Researcher: How does a binder grip a site where exposed hydrophobic side chains lie among glutamates and lysines? That is the problem posed by the MI domain of von Willebrand factor A domain-containing protein DDB_G0286969, from Dictyostelium discoideum. The binder is a nanobody, numbered sequentially rather than by an antibody scheme.

Target: KIEDDISMTLDEYAETQDIDEAIECIKEINEPTVLGKQFNIFIMKSLERKEKEKQLIIELFSGILTAQLFNAEQIKEGLKEIIDTIEDIEIDLPFSGVFVATIVGICIESEIFPLNYLEEAYA

Starting nanobody: EVQLVESGGGLVQPGRSLTLSCAASGFSTSIDAMGWYRQAPGKQRELVAAISDVITNYADSVKGRFTISRDNAKNSIYLQMNSLRPEDTALYYCAAGVSEEIESYWGQGTQVTVSS

Co-folded model of the target and the binder:
């Protein structure tokens, strides 16, 4: 199942810190018709991790963008429910909003999202 | 000993301002993020504002009225609360996310009461 495979990939990445290997593992999981949902799962599984591991995952995310594993529409699709429910997620997982905002900021800086995305997504 | 100590709470009239402070001490590893959360009676704790090296994050209900800032030299964060409303009444907690741990550290909280 995609959820379990992503969790295993993140477990291994937290130990090895090998971005290229993590990207290859994610490519092997990818189902083209559900990449938006797969991205959602990637973020949700990341939010459950220690702050140190979340910082490592931010570096992995930069590599994921460079490798073009997900396009802009898939990333928007995966983030929508998370952004819409971030207040609820924060109840159980403090600082989740900082992580999600950091991911979005990287997308804007990389020009995957326009600057006005913040106004529309966080409205 | 690890401590987060909040100060600056009090009773104020609607429309007035308060500044909350939180001083962190005793941490042996880096603090990746700090922030303010609040809990009103009968409600769940909610984010108010958080700050990292990279970004600030605000709850929608406080955007434009509250500003979080950090002074790394003093290991402290501040929350400037303007245009206070009765809905802002709550116990305000300082929180810190540290690199090596899953769980956050929490202060004991400072009460803010906004009433006529």
């Amino acid at each position: 199942k995609i959820e379990d495979d992503i969790s295993m990939t993140l477990d291994e990445y937290a130990e090895t810190q090998d971005i290229d290997e993590a990207i290859e593992c994610i490519k092997e999981i990818n189902e083209p018709t559900v990449l938006g949902k797969q991205f959602n799962i990637f973020i949700m599984k990341s939010l459950e991790r220690k702050e140190k591991e979340k910082q490592l995952i931010i570096e992995l995310f930069s590599g994921i963008l460079t490798a073009q594993l997900f396009n802009a529409e898939q990333i928007k699709e995966g983030l929508k429910e998370i952004i819409d429910t971030i207040e609820d997620i924060e109840i159980d997982l403090p600082f989740s909003g900082v992580f999600v905002a950091t991911i979005v900021g990287i997308c804007i800086e990389s020009e995957i999202f326009p600057l006005n995305y913040l106004e529309e997504a966080y409205a | 000993e690890v401590q987060l100590v909040e100060s600056g709470g009090g009773l104020v009239q609607p429309g007035r301002s308060l500044t909350l402070s939180c001083a962190a001490s005793g941490f042996s590893t880096s603090i990746d993020a700090m922030g303010w959360y609040r809990q009103a009676p009968g409600k769940q704790r909610e984010l108010v504002a958080a700050i990292s090296d990279v970004i600030t994050n605000y709850a929608d209900s406080v955007k434009g009225r509250f500003t979080i800032s950090r002074d790394n030299a003093k290991n402290s964060i501040y929350l400037q609360m303007n245009s206070l409303r009765p809905e802002d009444t709550a116990l305000y907690y300082c929180a810190a996310g540290v690199s090596e741990e899953i769980e956050s550290y929490w202060g004991q909280g400072t009460q803010v009461t906004v009433s006529s």

Modeller: It has to cover the nonpolar surface while accommodating the charges around it. Every structure and every verdict on binding here comes from prediction, not measurement.

Researcher: What do Ser52Asn and Ile55Ala in CDR2 do together with Ser99Leu in CDR3?

Modeller: They are expected to enhance affinity slightly, so this variant becomes the parent, the design on which further mutations are made. Binder Ser52 only grazes target Val98, whereas Asn52 rests against it and hydrogen-bonds to target Thr102. Ala55 gives up target Val98 but keeps Ala101. Leu99 retains a backbone hydrogen bond with target Lys52 and adds packing against it. No single mutation can take the credit.

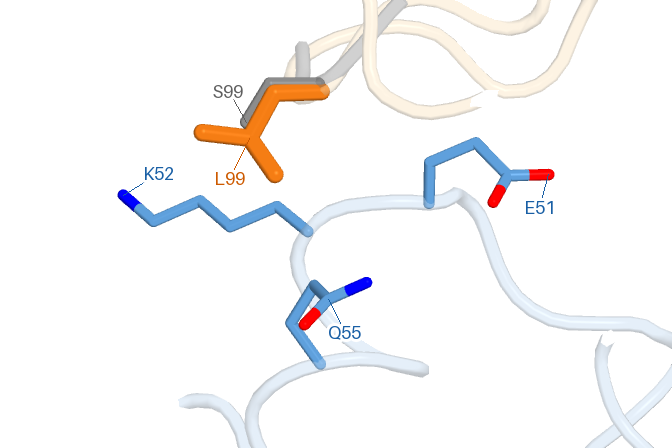
Ser99Leu beside target Glu51, Lys52 and Gln55, with the old side chain gray, the new one orange and target residues blue. The close-ups each come from a single predicted structure, whose polar contacts are dashed; the text follows the consensus of the predictions, so the two can differ.

Researcher: What about Asn57Trp in CDR2 with Ser104Leu in CDR3?

Modeller: The pair is predicted to be deleterious, and the parent stays. Trp57 adds contact with target Glu87, and Leu104 settles against target Pro94 and Phe95. However, binder Tyr37 loses its hydrogen bonds to target Glu90 and the Phe95 backbone, which may outweigh the added packing.

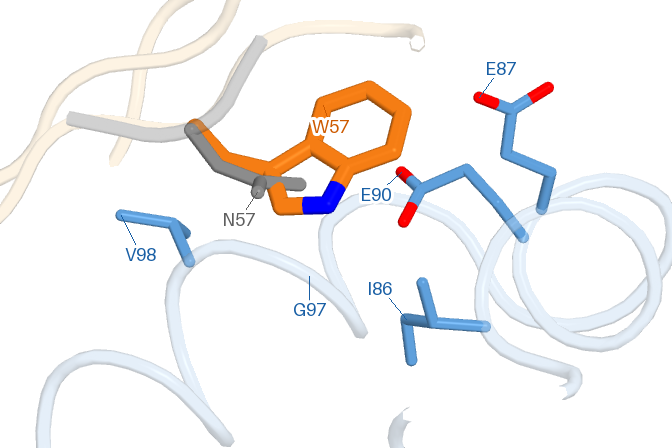
Asn57Trp with target Ile86, Glu87, Glu90, Gly97 and Val98.

Researcher: And Glu101Asp in CDR3?

Modeller: It is predicted to be neutral and is not kept. The glutamate only brushes target Lys50 and Glu51, so little seems lost when the shorter aspartate makes no lasting contact.

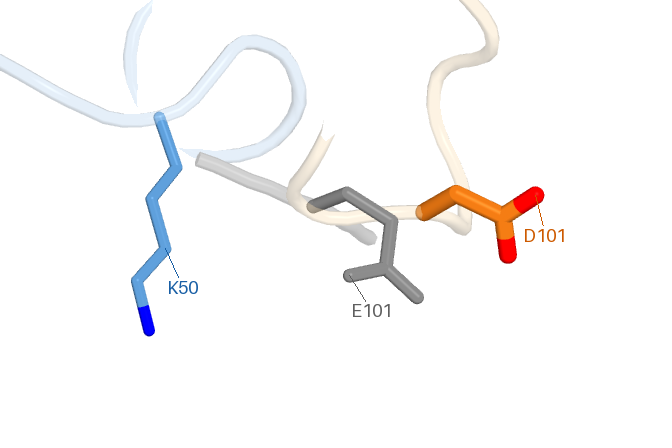
Glu101Asp near target Lys50.

Researcher: How does its neighbor fare with Ile102Tyr?

Modeller: That mutation is expected to reduce affinity, so isoleucine stays. Both side chains lie against target Lys50, but in the variant binder Asp32 loses its hydrogen bond to target Gln55, and binder Asn52 leaves target Val98. The cost may therefore be indirect.

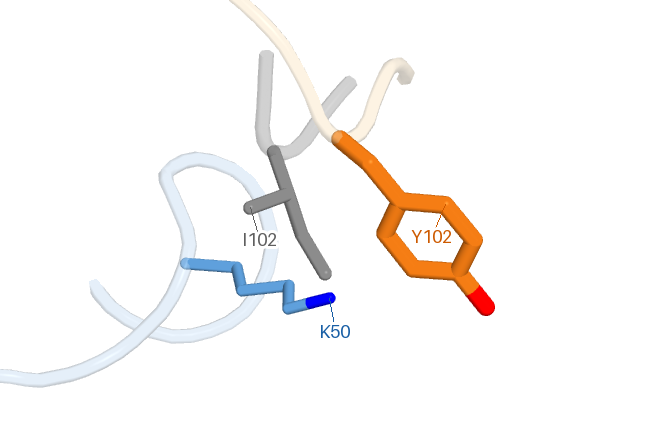
Ile102Tyr near target Lys50, with the old binder laid onto the new pose.

Researcher: What happens with Gly35Ile in CDR1 and Ala96Glu in CDR3?

Modeller: The calculation strongly disfavors them, and they are dropped. Both original residues are small and sit just within reach of target Phe95. The variant has no reliable binding geometry, so crowding or a buried charge is only a guess.

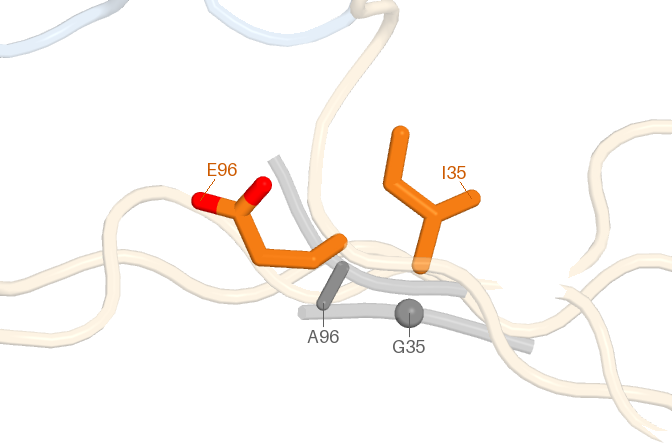
Gly35Ile and Ala96Glu, with the old binder laid onto the new pose and no target residue close enough to draw.

Researcher: And Asn57Tyr and Ala59Glu in CDR2, with Leu99Trp in CDR3?

Modeller: This variant is computed to be highly unfavorable, so the parent stands. In the parent, Asn57 meets target Gly97 and Val98, Leu99 meets target Lys52, and Ala59 skims target Glu87. A glutamate there might repel Glu87, but the variant cannot be placed on the target well enough to tell.

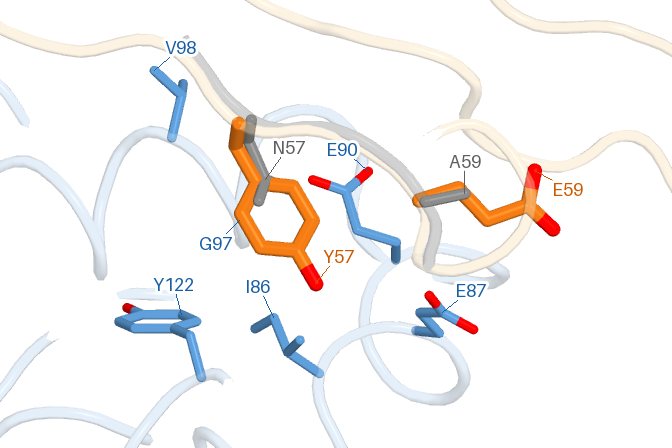
Asn57Tyr and Ala59Glu with target Ile86, Glu87, Glu90, Gly97, Val98 and Tyr122.

Researcher: What does Thr56Ile do in CDR2?

Modeller: Affinity is expected to stay about the same, and threonine is retained. Either residue has only marginal contact with target Val98 and Ala101, so the added hydrophobic surface probably finds little to cover.

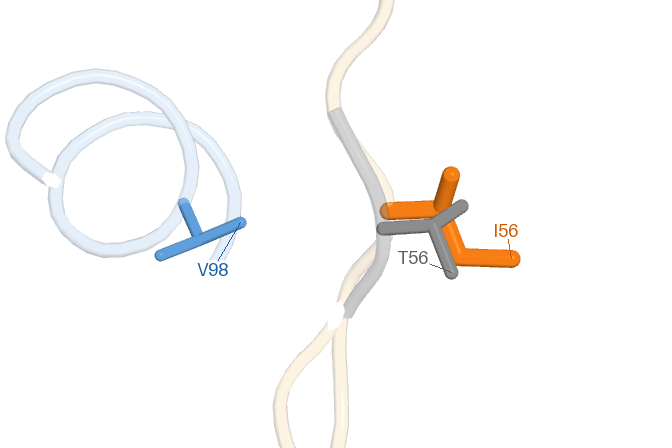
Thr56Ile near target Val98.

Researcher: Suppose each CDR changes, with Ala33Thr, Val54Tyr and Glu101Asp.

Modeller: The combination is predicted to be neutral and is not carried forward. Like the residues they replace, Thr33 contacts target Phe95, Tyr54 contacts target Thr102, and Asp101 stays peripheral. Binder Ala50 gains target Val98, while binder Tyr37 and Ala95 lose their packing against Phe95.

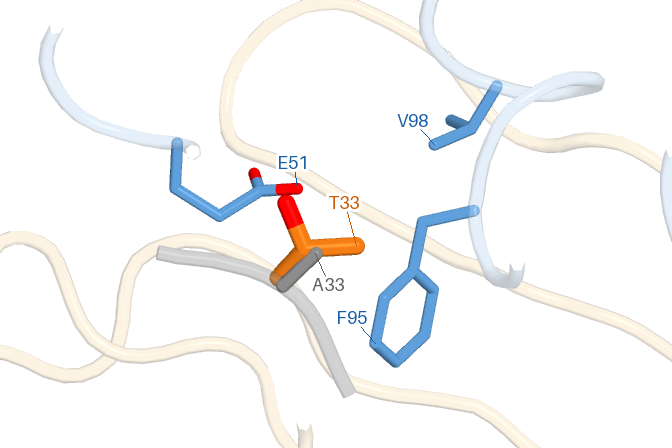
Ala33Thr with target Glu51, Phe95 and Val98.

Researcher: And Val54Tyr alone?

Modeller: It is predicted to be beneficial and gives the new parent. The longer aromatic side chain keeps target Thr102 and also reaches target Ile58, plausibly covering more nonpolar surface. Its companions in the previous variant apparently mask this gain. Ala33Thr is the likelier cause, since Glu101Asp alone is neutral.

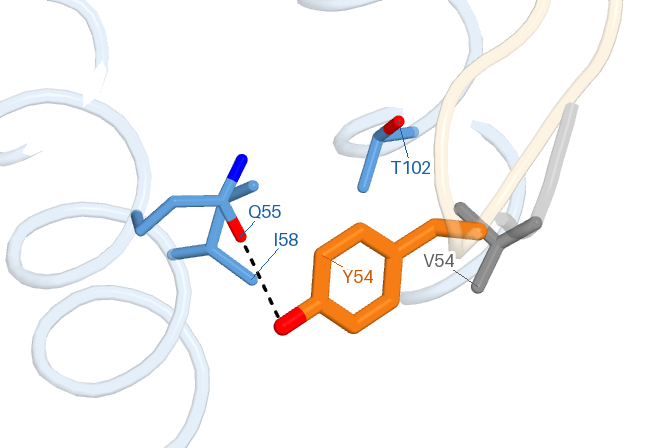
Val54Tyr with target Gln55, Ile58 and Thr102.

Researcher: What about Gly97Ala in the binder's CDR3?

Modeller: The calculation favors it, and it joins the parent. Glycine scarcely reaches target Glu51 and Phe95, whereas alanine's methyl group fits against both. It probably fills a small gap and may also stiffen the loop.

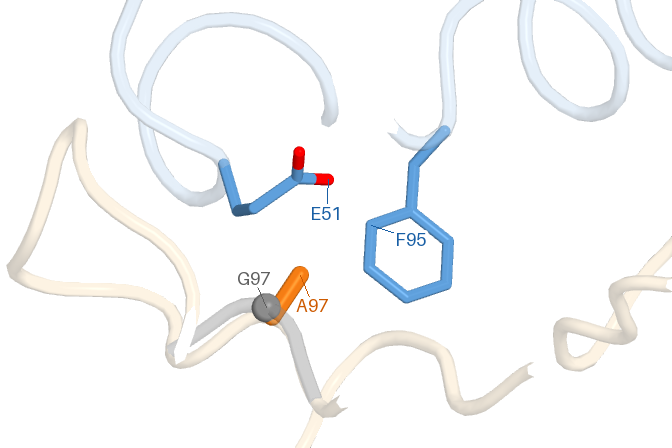
Binder Gly97Ala with target Glu51 and Phe95.

Researcher: How do Asp32Tyr in CDR1 and Ser104Phe in CDR3 fare?

Modeller: Together they are expected to enhance affinity, and both are kept. Phe104 lies against target Glu51, Pro94 and Phe95, where serine offers very little. Tyr32 preserves the hydrogen bond to target Gln55 and removes a negative charge near Glu51. Binder Glu103 also gains a hydrogen bond to the Glu51 backbone. This variant alone cannot separate the two mutations.

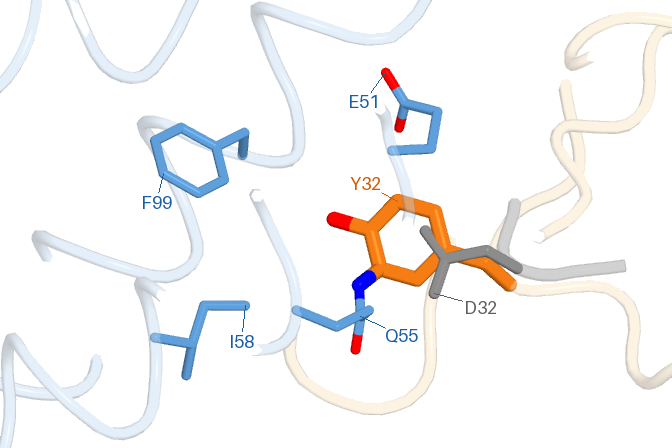
Asp32Tyr with target Glu51, Gln55, Ile58 and Phe99.

Researcher: What follows from Asn57Tyr with Phe104Asp?

Modeller: The pair is computed to be neutral, leaving the parent unchanged. Tyr57 keeps target Gly97 and Val98 and adds Ile86 and Ala101. Asp104 still touches target Phe95, but loses Pro94 and brings a like charge near Glu51. A gain at one position may offset a loss at the other.

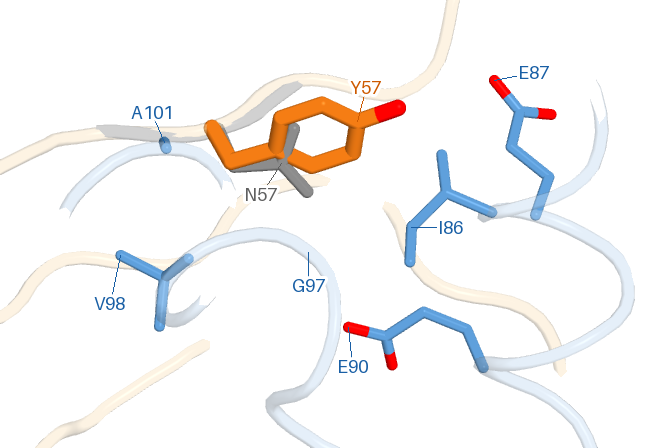
Asn57Tyr with target Ile86, Glu87, Glu90, Gly97, Val98 and Ala101.

Researcher: And Gly35Tyr in CDR1 with Ala59Lys in CDR2?

Modeller: They are expected to reduce affinity sharply and are discarded. The small originals lie at the fringes of target Phe95 and Glu87, respectively, and the variant yields no trustworthy complex. Lysine might seem a match for Glu87, yet variants with either charge at binder position 59 fare badly, always alongside other mutations. Lack of room at 35 or 59 is one possible reason.

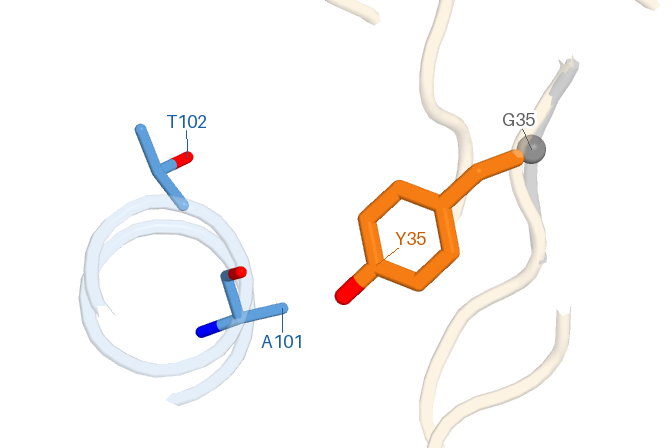
Gly35Tyr with target Ala101 and Thr102, with the old binder laid onto the new pose.

Researcher: What does Ile102Lys do in CDR3?

Modeller: It is predicted to be neutral and is not adopted. In this parent, Ile102 has no stable contact with the target, and lysine finds none either. Binder Tyr54 loses target Ile58 without evident cost, so that contact may not fully explain the tyrosine's benefit.

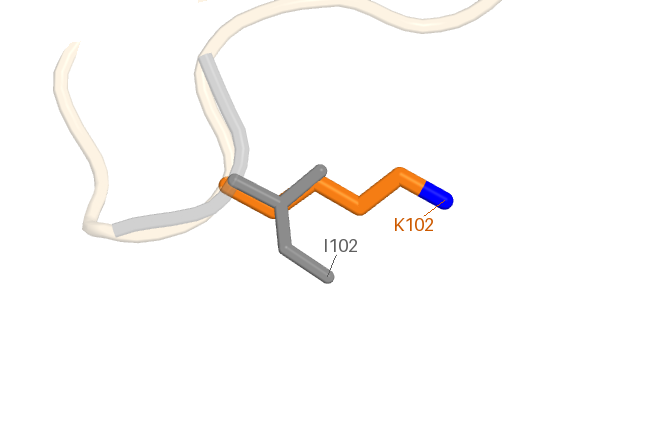
Ile102Lys, with no target residue close enough to draw.

Researcher: What about Ala97Gly with Phe104Ala, both in CDR3?

Modeller: These are computed to be unfavorable, and the parent stays. Both positions now hardly reach target Phe95, and position 104 loses target Glu51 and Pro94. Binder Tyr32 moves from target Gln55 to Glu51 and Phe95, apparently without making up for the lost cover.

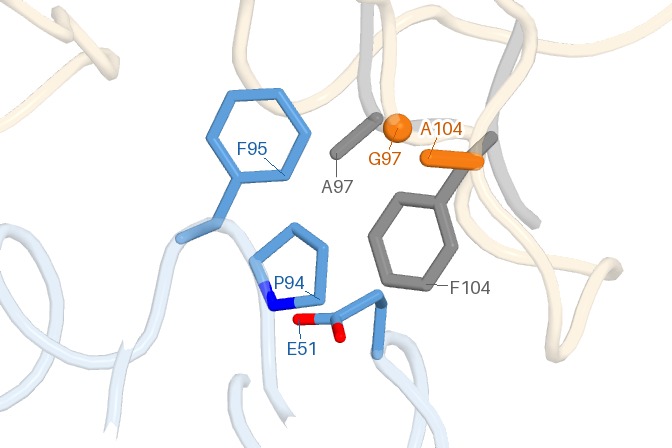
Phe104Ala and Ala97Gly with target Glu51, Pro94 and Phe95.

Researcher: And Tyr32Asp in CDR1?

Modeller: This reversion is favored by the calculation and is kept. Aspartate hydrogen-bonds to target Gln55 as tyrosine does, but returns a like charge near target Glu51, and binder Tyr54 loses target Ile58. The contacts do not explain the gain. However, this variant differs from the parent formed by Gly97Ala only by Ser104Phe, which isolates that mutation as beneficial in the predictions.

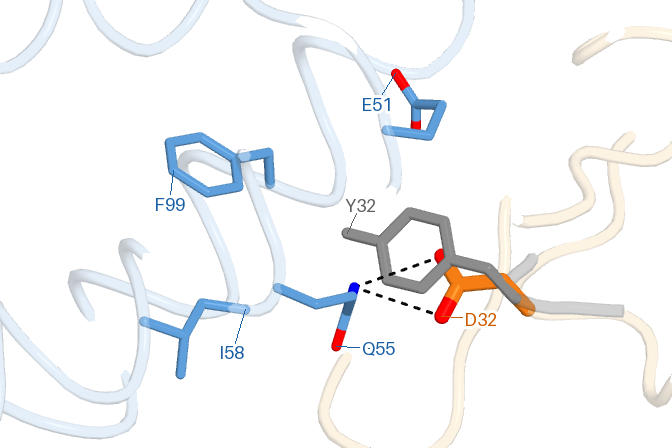
Tyr32Asp with target Glu51, Gln55, Ile58 and Phe99.

Researcher: Which design comes out best overall?

Modeller: That last variant, whose predicted binding is far better than the starting nanobody's and whose interface is modelled with confidence. It carries Ser52Asn, Val54Tyr, Ile55Ala, Gly97Ala, Ser99Leu and Ser104Phe.

Final nanobody: EVQLVESGGGLVQPGRSLTLSCAASGFSTSIDAMGWYRQAPGKQRELVAAINDYATNYADSVKGRFTISRDNAKNSIYLQMNSLRPEDTALYYCAAAVLEEIEFYWGQGTQVTVSS

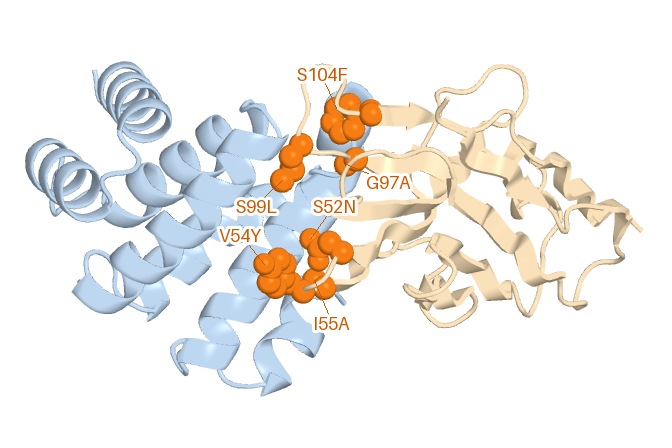
The whole final complex, with the target pale blue, the binder pale orange and side chains that differ from the start as orange spheres.

Researcher: So what does this target want from a binder?

Modeller: The predictions favor close nonpolar cover of target Pro94 and Phe95. The binder supplies it with alanines at 33, 50, 95 and 97 and the rings of Phe104 and Trp106, while Tyr37 hydrogen-bonds to target Glu90 and the Phe95 backbone. Along the target helix bearing Val98, Ala101 and Thr102, they favor an aromatic residue at binder position 54, accompanied by a hydrogen-bonding Asn52 and a small Ala55. The evidence for individual mutations is clearest for Tyr54, Ala97 and Phe104.

At the polar edge, binder Leu99 and Glu103 lie against the stretch from target Lys50 to Gln55, and aspartate is preferred to tyrosine at binder position 32 despite the nearby acid. The predictions argue against tyrosine at binder position 102 and against trimming 97 and 104 together. They also suggest leaving binder Gly35 and Ala59 small, although neither is changed alone, and being wary of added bulk that comes at the expense of Tyr37's hydrogen bonds.